Target, a bacterial GFA family protein: MIRGACLCGAVRLRIEGPLPDPWACHCGQCRKQTGHHLASIEVPRACVAFEGLDAIGRYRASERAERGFCQTCGSTLYWRLDGCETIWIAMGLLDDIEGLHLTRHVHLADKGDYYDIPQTLGVGA

Starting nanobody: QVQLVESGGGVVQAGGSLRLSCAASGSTSGLHMMAWYRQAPGNVRRLVAAIRISFGSTNYEDSVRGRFTISRDNAENTVSLQMNSLKPEDTAIYYCNVSEIDFSRDEPYDSWGQGTQVTVSS

Computed backbone of the complex, before any changes:
């Protein structure tokens, strides 16, 4: 059981089961929503329970996808495609996630010019 | 762009086994799902098995559950389909498929292999 919350604590979540390694999306929408990139993990929707649902804001930058955020503090919560059995949870919400490494970076064509992608020892070590 | 190379098709007797392999190369950073589809003569292309990249969960068509096993080698971006207890009705062209997720788009982005023939004789 992995737990997490937004900055103000109004939105809380629990995730059941092991977590995969995260990925970072550098697309323009993710950059505008977060101020940088969106590092997230894909998990089955059935394995995630949210509390504080009234504090969740939802934004549809695309017709079939939804971006969740805390209406009180602005924390990015998730990205979700309609009808998909999985949901991408923002890494910054999660507690006690030792051993996960941000190894995949996607949509680098839209990446900001102000930073480099770190090269880590042992992506496979 | 993603390039897909399939191998392992052929002719086999009913009750036999085959192993299909598909290697993905090129711009593979956005891959989220790898799958096998098949198309029998006169029919539409249908999902056989799929595996999610991030957590390895699998999905199978009911008619192949327990007989076919999809697996992935992370180091090589390779997906395999082990097909056991083959039946004549498994005869089809088998296609490798990969799907990419782009958070700025409404739909997964699919790439397809050229297909490999599997023929199961009685």
């Amino acid at each position: 059981m992995i737990r997490g919350a937004c900055l103000c604590g109004a939105v809380r979540l629990r995730i059941e089961g092991p977590l995969p390694d995260p990925w970072a999306c550098h697309c323009g929408q993710c950059r505008k929503q977060t101020g940088h990139h969106l590092a997230s993990i894909e998990v089955p929707r059935a394995c995630v329970a949210f509390e504080g649902l009234d504090a969740i804001g939802r934004y549809r930058a695309s017709e079939r996808a939804e971006r969740g955020f805390c209406q009180t503090c602005g924390s990015t919560l998730y990205w979700r495609l309609d009808g998909c059995e999985t949901i991408w949870i923002a890494m910054g919400l999660l507690d006690d996630i030792e051993g996960l490494h941000l190894t995949r970076h996607v949509h680098l064509a839209d990446k900001g010019d102000y930073y480099d992608i770190p090269q880590t020892l042992g992506v496979g070590a | 762009q993603v390039q897909l190379v399939e191998s392992g098709g052929g002719v086999v007797q009913a009750g036999g086994s085959l192993r299909l392999s598909c290697a993905a190369s090129g711009s593979t950073s956005g891959l989220h799902m790898m799958a096998w589809y098949r198309q029998a003569p006169g029919n539409v292309r249908r999902l056989v098995a799929a595996i999610r990249i991030s957590f390895g969960s699998t999905n199978y068509e009911d008619s192949v559950r327990g007989r076919f096993t999809i697996s992935r080698d992370n180091a090589e971006n390779t997906v395999s389909l082990q097909m056991n207890s083959l039946k004549p009705e498994d005869t089809a062209i088998y296609y490798c498929n990969v799907s990419e997720i782009d958070f700025s788009r409404d739909e997964p982005y699919d790439s397809w292999g050229q297909g490999t023939q599997v023929t199961v004789s009685s």

The site on the target includes aromatic Trp23, Trp79 and Trp88, nonpolar Pro20, Pro44, Leu81 and Val106, and polar or charged Gln29, Glu42, Arg64, Arg104 and His107. All structures and binding outcomes here are computed, not measured. Numbering is sequential along each chain, without an antibody scheme. Mutations are always in the binder, and each design is built on and compared with the baseline, the best design so far.

What does Leu31Phe do in CDR1, where the leucine's backbone hydrogen-bonds to target Arg104?

Result: The mutation is predicted to be neutral and is not kept. The bond persists, probably because it needs no particular side chain.

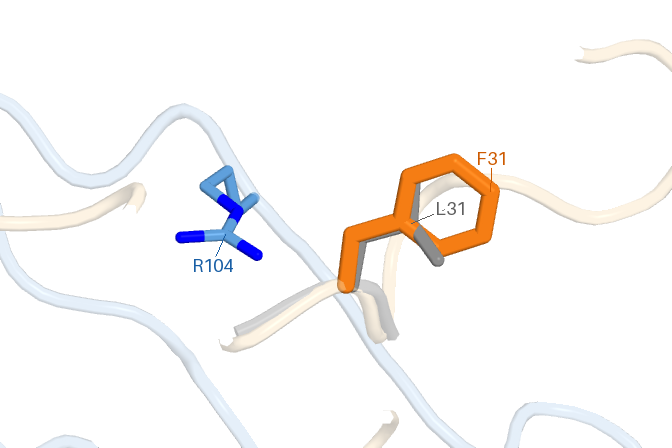
Leu31Phe beside target Arg104, with the old side chain gray, the new one orange and the target blue. The close-ups each come from a single predicted structure, whose polar contacts are dashed; the text follows the consensus of the predictions, so the two can differ.

What about Ser54Asp in CDR2? The serine touches target Pro20 and hydrogen-bonds to target Glu42.

Result: Predicted affinity decreases sharply, and no reliable binding mode emerges. Replacing a hydroxyl with a carboxylate probably turns a hydrogen bond into charge repulsion.

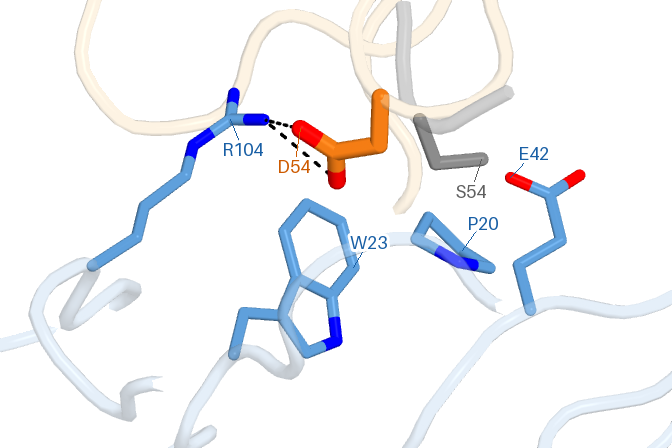
Ser54Asp with target Pro20, Trp23, Glu42 and Arg104.

How do Ser54Phe, Ile101Met and Phe103Arg fare together? Ser54 bonds to target Glu42, while Ile101 and Phe103 in CDR3 both meet target Trp23, Trp79 and Trp88.

Result: The design is predicted to be severely damaging, leaving the binder's position uncertain. A charge among the tryptophans or the lost hydroxyl could each be responsible.

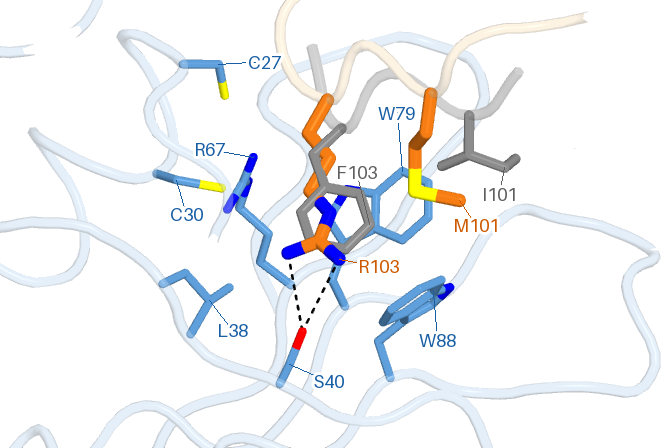
Phe103Arg and Ile101Met near target Leu38, Arg67, Trp79 and Trp88.

What follows from Gly30Asp, Phe55Ile and Phe103Tyr? Gly30 grazes target Trp23, Arg104 and Val106, Phe55 lies against target Glu42, Val43 and Pro44, and Phe103 sits among the target's tryptophans.

Result: This combination is computed to be very unfavorable and cannot be placed reliably. Tyrosine's hydroxyl may fit the largely nonpolar pocket poorly, though its effect is not isolated.

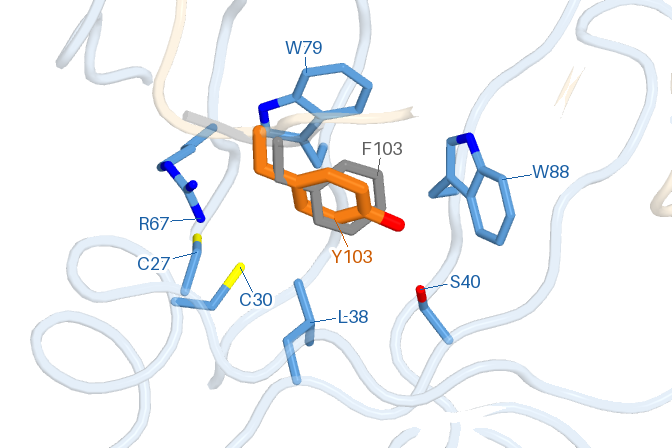
Phe103Tyr near target Cys30, Leu38, Trp79 and Trp88.

What happens with His32Val in CDR1? The histidine hydrogen-bonds to target Glu42 and rests against target Trp88.

Result: Predicted affinity increases, and this becomes the baseline. Val32 gives up the hydrogen bond but touches both Trp23 and Trp88 of the target, while binder Arg52 leaves target Thr86. A compact nonpolar group apparently suits these rings better than a polar one.

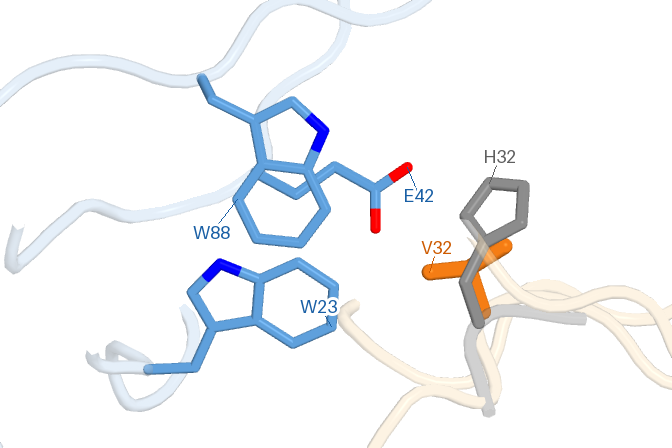
His32Val with target Trp23, Glu42 and Trp88.

How does the binder respond to Arg52Ser, Ser54Thr and Pro108Ile? Arg52 forms a salt bridge with target Glu42, Ser54 hydrogen-bonds to that same residue, and Pro108 touches target Leu81.

Result: The design is superior by the score, so all three mutations carry forward. Ser52 has no lasting contact, Thr54 keeps the Glu42 bond and adds target Trp23, and Ile108 stays against Leu81. Binder Phe103 gains a backbone bond to target Gln29, while binder Leu31 and Ile101 lose theirs to target Arg104 and His107. Threonine's extra methyl may help, but no mutation can be credited alone.

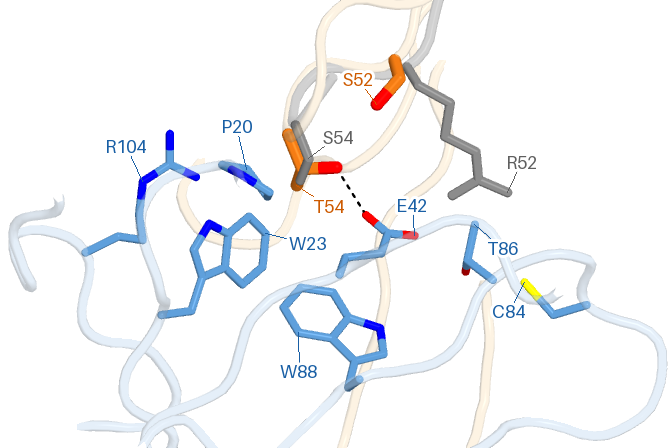
Ser54Thr and Arg52Ser near target Trp23, Glu42, Thr86 and Trp88.

What comes of Ser29Thr, Phe103Leu and Asp106Lys? Ser29 makes a backbone bond to target Arg104, Phe103 contacts target Cys25, Trp79, Trp88, Val106 and His107, and Asp106 hydrogen-bonds to target Gln29, Ser62 and Trp79.

Result: The set is predicted to be highly deleterious, with no dependable model of the complex. Leucine may underfill the pocket, and lysine cannot accept hydrogen bonds as aspartate does.

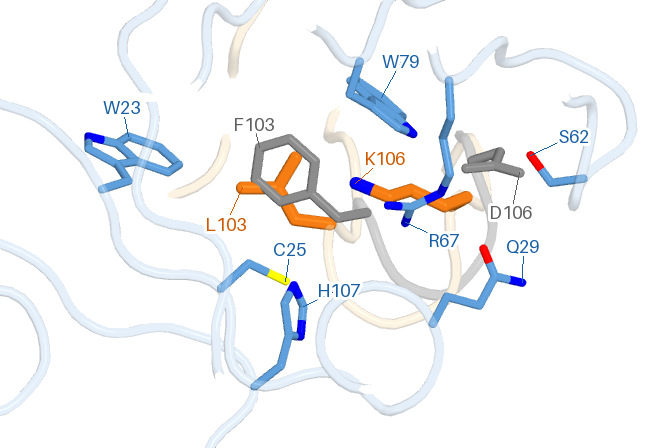
Phe103Leu and Asp106Lys near target Gln29, Ser62, Trp79 and His107.

What is the effect of Leu31Phe, Phe103Tyr and Arg105Thr? Leu31 now only brushes target Trp23 and Arg104, Phe103 occupies the tryptophan pocket, and Arg105 bonds through its backbone to target Arg64.

Result: Predicted affinity falls steeply, and the arrangement is unresolved. Leu31Phe is neutral in the starting design, so suspicion falls on the other two.

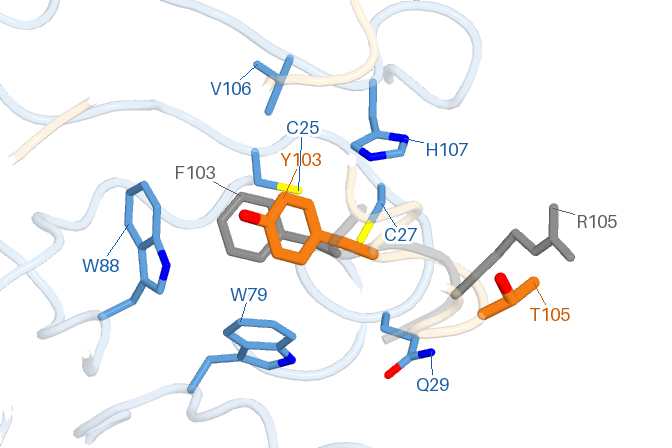
Phe103Tyr and Arg105Thr near target Cys25, Gln29, Trp79 and Trp88.

Where do Val32Phe, Ile101Val and Asp106Phe lead? Val32 touches target Trp23 and Trp88, Ile101 touches target Trp79 and Trp88, and Asp106 bonds to target Gln29, Ser62 and Trp79.

Result: The design is far inferior by the score and has no trustworthy placement. Crowding at 32, reduced packing at 101 and lost hydrogen bonds at 106 are all plausible causes.

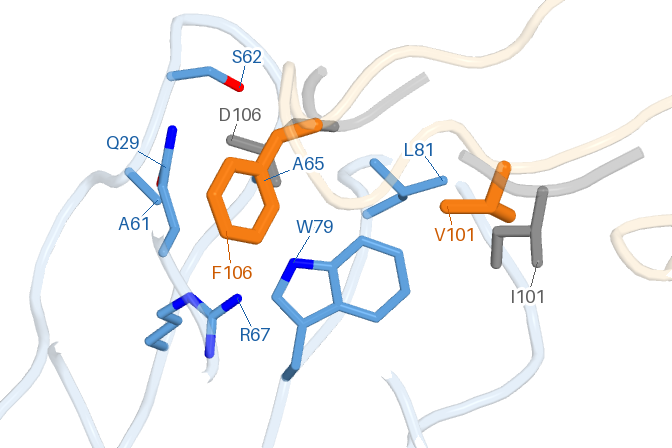
Asp106Phe and Ile101Val near target Gln29, Ser62, Ala65 and Trp79.

And Phe103Leu with Glu107Lys and Ile108Val? Phe103 lies against the target's tryptophans, Glu107 forms a salt bridge with target Arg64, and Ile108 meets target Leu81.

Result: These are computed to be strongly unfavorable, giving no credible complex. Lysine would face a like charge, and both nonpolar side chains shrink, so the causes may add up.

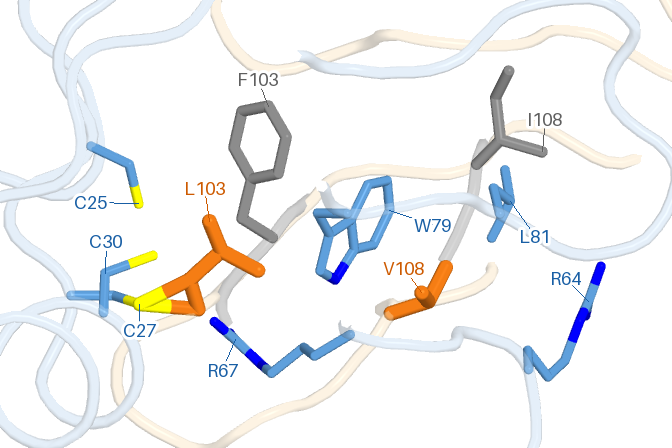
Phe103Leu and Ile108Val near target Cys25, Arg64, Trp79 and Leu81.

What does Ser104Ala change? The serine touches target Cys27, and its backbone bonds to target Gln29.

Result: The mutation is predicted to be tolerated, with no clear gain, and the baseline stands. Alanine keeps both contacts and reaches target His107, while binder Phe103 loses its backbone bond there. The hydroxyl seems dispensable.

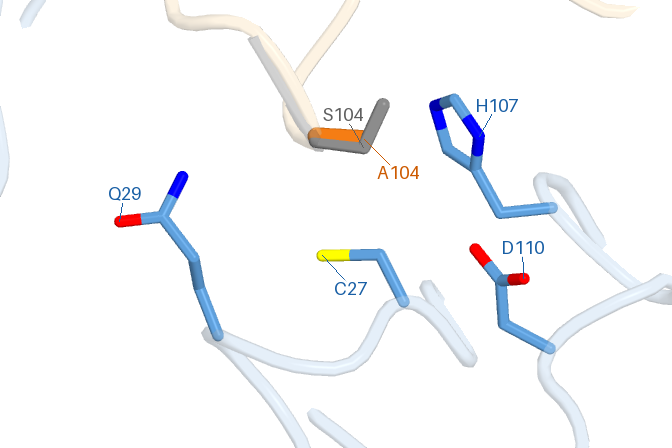
Ser104Ala with target Cys27, Gln29, His107 and Asp110.

How does Arg105Asp fare, given the arginine's backbone bond to target Arg64?

Result: Predicted affinity decreases. Asp105 loses that bond and only skims target Gln29, and binder Phe103 loses its contact with target Val106 and its bond to target His107, despite some gains in CDR1 and CDR2. Another acid beside binder Asp106 and Glu107 may shift the loop.

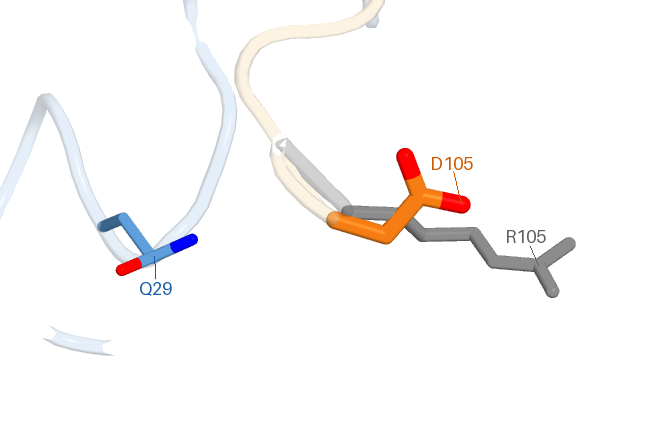
Arg105Asp beside target Gln29.

What do Gly30Leu, Leu31Ile and Ser104Ala do together? Gly30 and Leu31 make only glancing contact around target Trp23, and Ser104 meets target Cys27 and Gln29.

Result: The design is predicted to be advantageous and becomes the baseline. Leu30 now lies against target Val106 and His107, while Ile31 and Ala104 keep their predecessors' contacts. Since Ser104Ala alone is neutral, leucine's added packing is the likeliest explanation, though it is not tested separately.

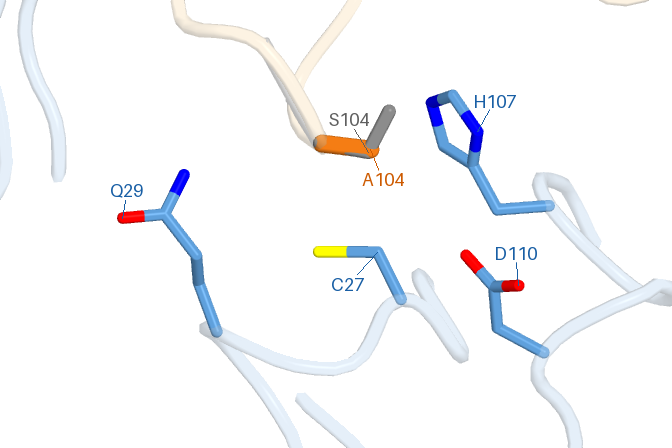
Ser104Ala, one of this design's mutations, with target Cys27, Gln29, His107 and Asp110.

What about Val32Ile, Thr54Ile and Arg105Lys? Val32 touches target Trp23 and Trp88, Thr54 hydrogen-bonds to target Glu42, and the Arg105 backbone bonds to target Arg64.

Result: The combination is predicted to be very damaging. Ile32 loses both tryptophans, and Ile54 touches target Pro20 and Glu42 without the hydrogen bond. Lys105 keeps its backbone bond, which points toward the other two mutations.

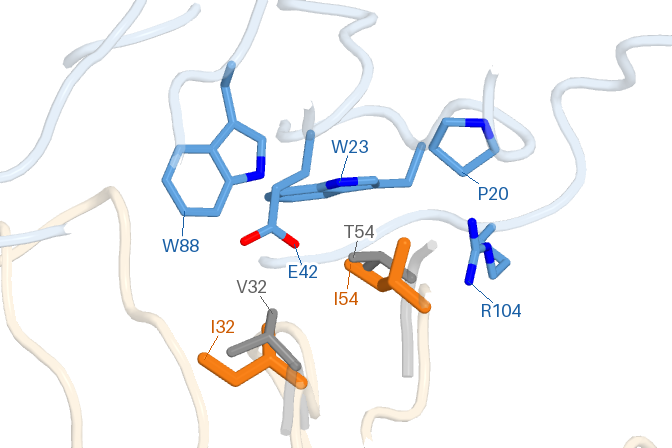
Thr54Ile and Val32Ile near target Pro20, Trp23, Glu42 and Trp88.

What happens with Val32Gly, Asp102Tyr and Asp106Glu? Val32 meets target Trp23 and Trp88, Asp102 grazes target His107, and Asp106 bonds to target Gln29, Ser62 and Trp79.

Result: Predicted affinity drops greatly, and no convincing binding mode remains. Glycine removes a packing side chain and glutamate may be too long for aspartate's bonds, but the effects cannot be separated.

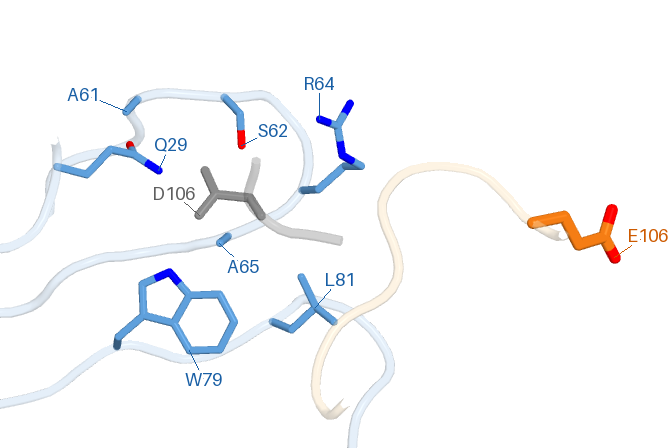
Asp106Glu, laid onto the earlier design's pose, near target Gln29, Ser62, Arg64 and Trp79.

How do Ile31Val, Phe55Leu and Asp106Asn compare? Ile31 brushes target Trp23 and Arg104, Phe55 covers target Pro20, Glu42, Pro44 and Thr86, and Asp106 bonds to target Gln29, Ser62, Arg64 and Trp79.

Result: The design is inferior by the score. Val31 changes little, but Leu55 touches only the prolines, and Asn106 loses the Ser62 and Arg64 bonds. Binder Val32 also leaves target Trp88. Both the smaller side chain at 55 and the neutral amide at 106 may contribute.

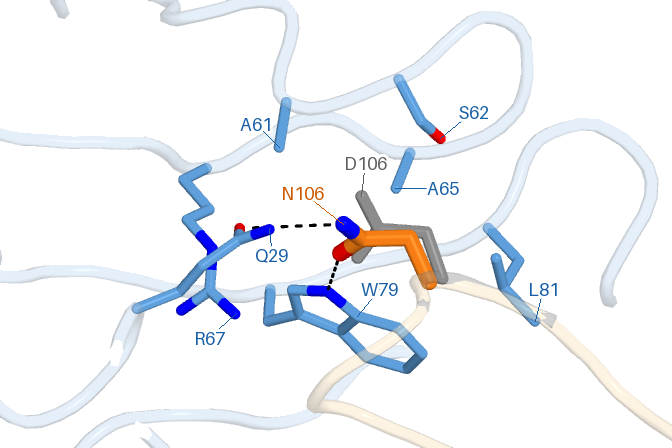
Asp106Asn near target Gln29, Ser62, Ala65 and Trp79.

The best design overall carries Gly30Leu, Leu31Ile, His32Val, Arg52Ser, Ser54Thr, Ser104Ala and Pro108Ile. It is predicted to be far superior to the start, with a moderately confident interface.

Final nanobody: QVQLVESGGGVVQAGGSLRLSCAASGSTSLIVMMAWYRQAPGNVRRLVAAISITFGSTNYEDSVRGRFTISRDNAENTVSLQMNSLKPEDTAIYYCNVSEIDFARDEIYDSWGQGTQVTVSS

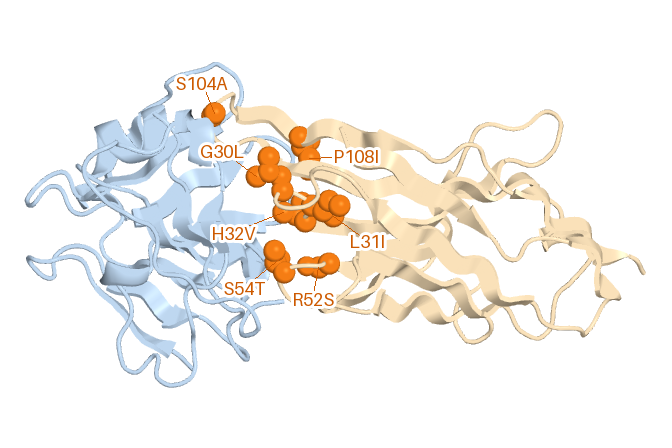
The final complex, with the target pale blue, the binder pale orange and side chains that differ from the start as orange spheres.

The predictions favor a nonpolar core against the target's tryptophans, formed by binder Phe103, Ile101 and a compact valine at 32. Around it, they favor binder Leu30 against target Val106 and His107, Phe55 across the target's prolines, and a nonpolar residue at 108 against target Leu81. The preferred polar groups are a small hydroxyl side chain at binder 54 for target Glu42, aspartate at 106 for target Gln29, Ser62 and Trp79, and glutamate at 107 for target Arg64. Binder positions 31 and 104 allow some variation, and the salt bridge from 52 appears dispensable.

The predictions most directly disfavor aspartate at binder 54 or 105. Every design that replaces Phe103 or Asp106, removes the hydroxyl at 54 or changes Val32 also scores lower, although each of those comparisons beyond Ser54Asp involves several mutations at once.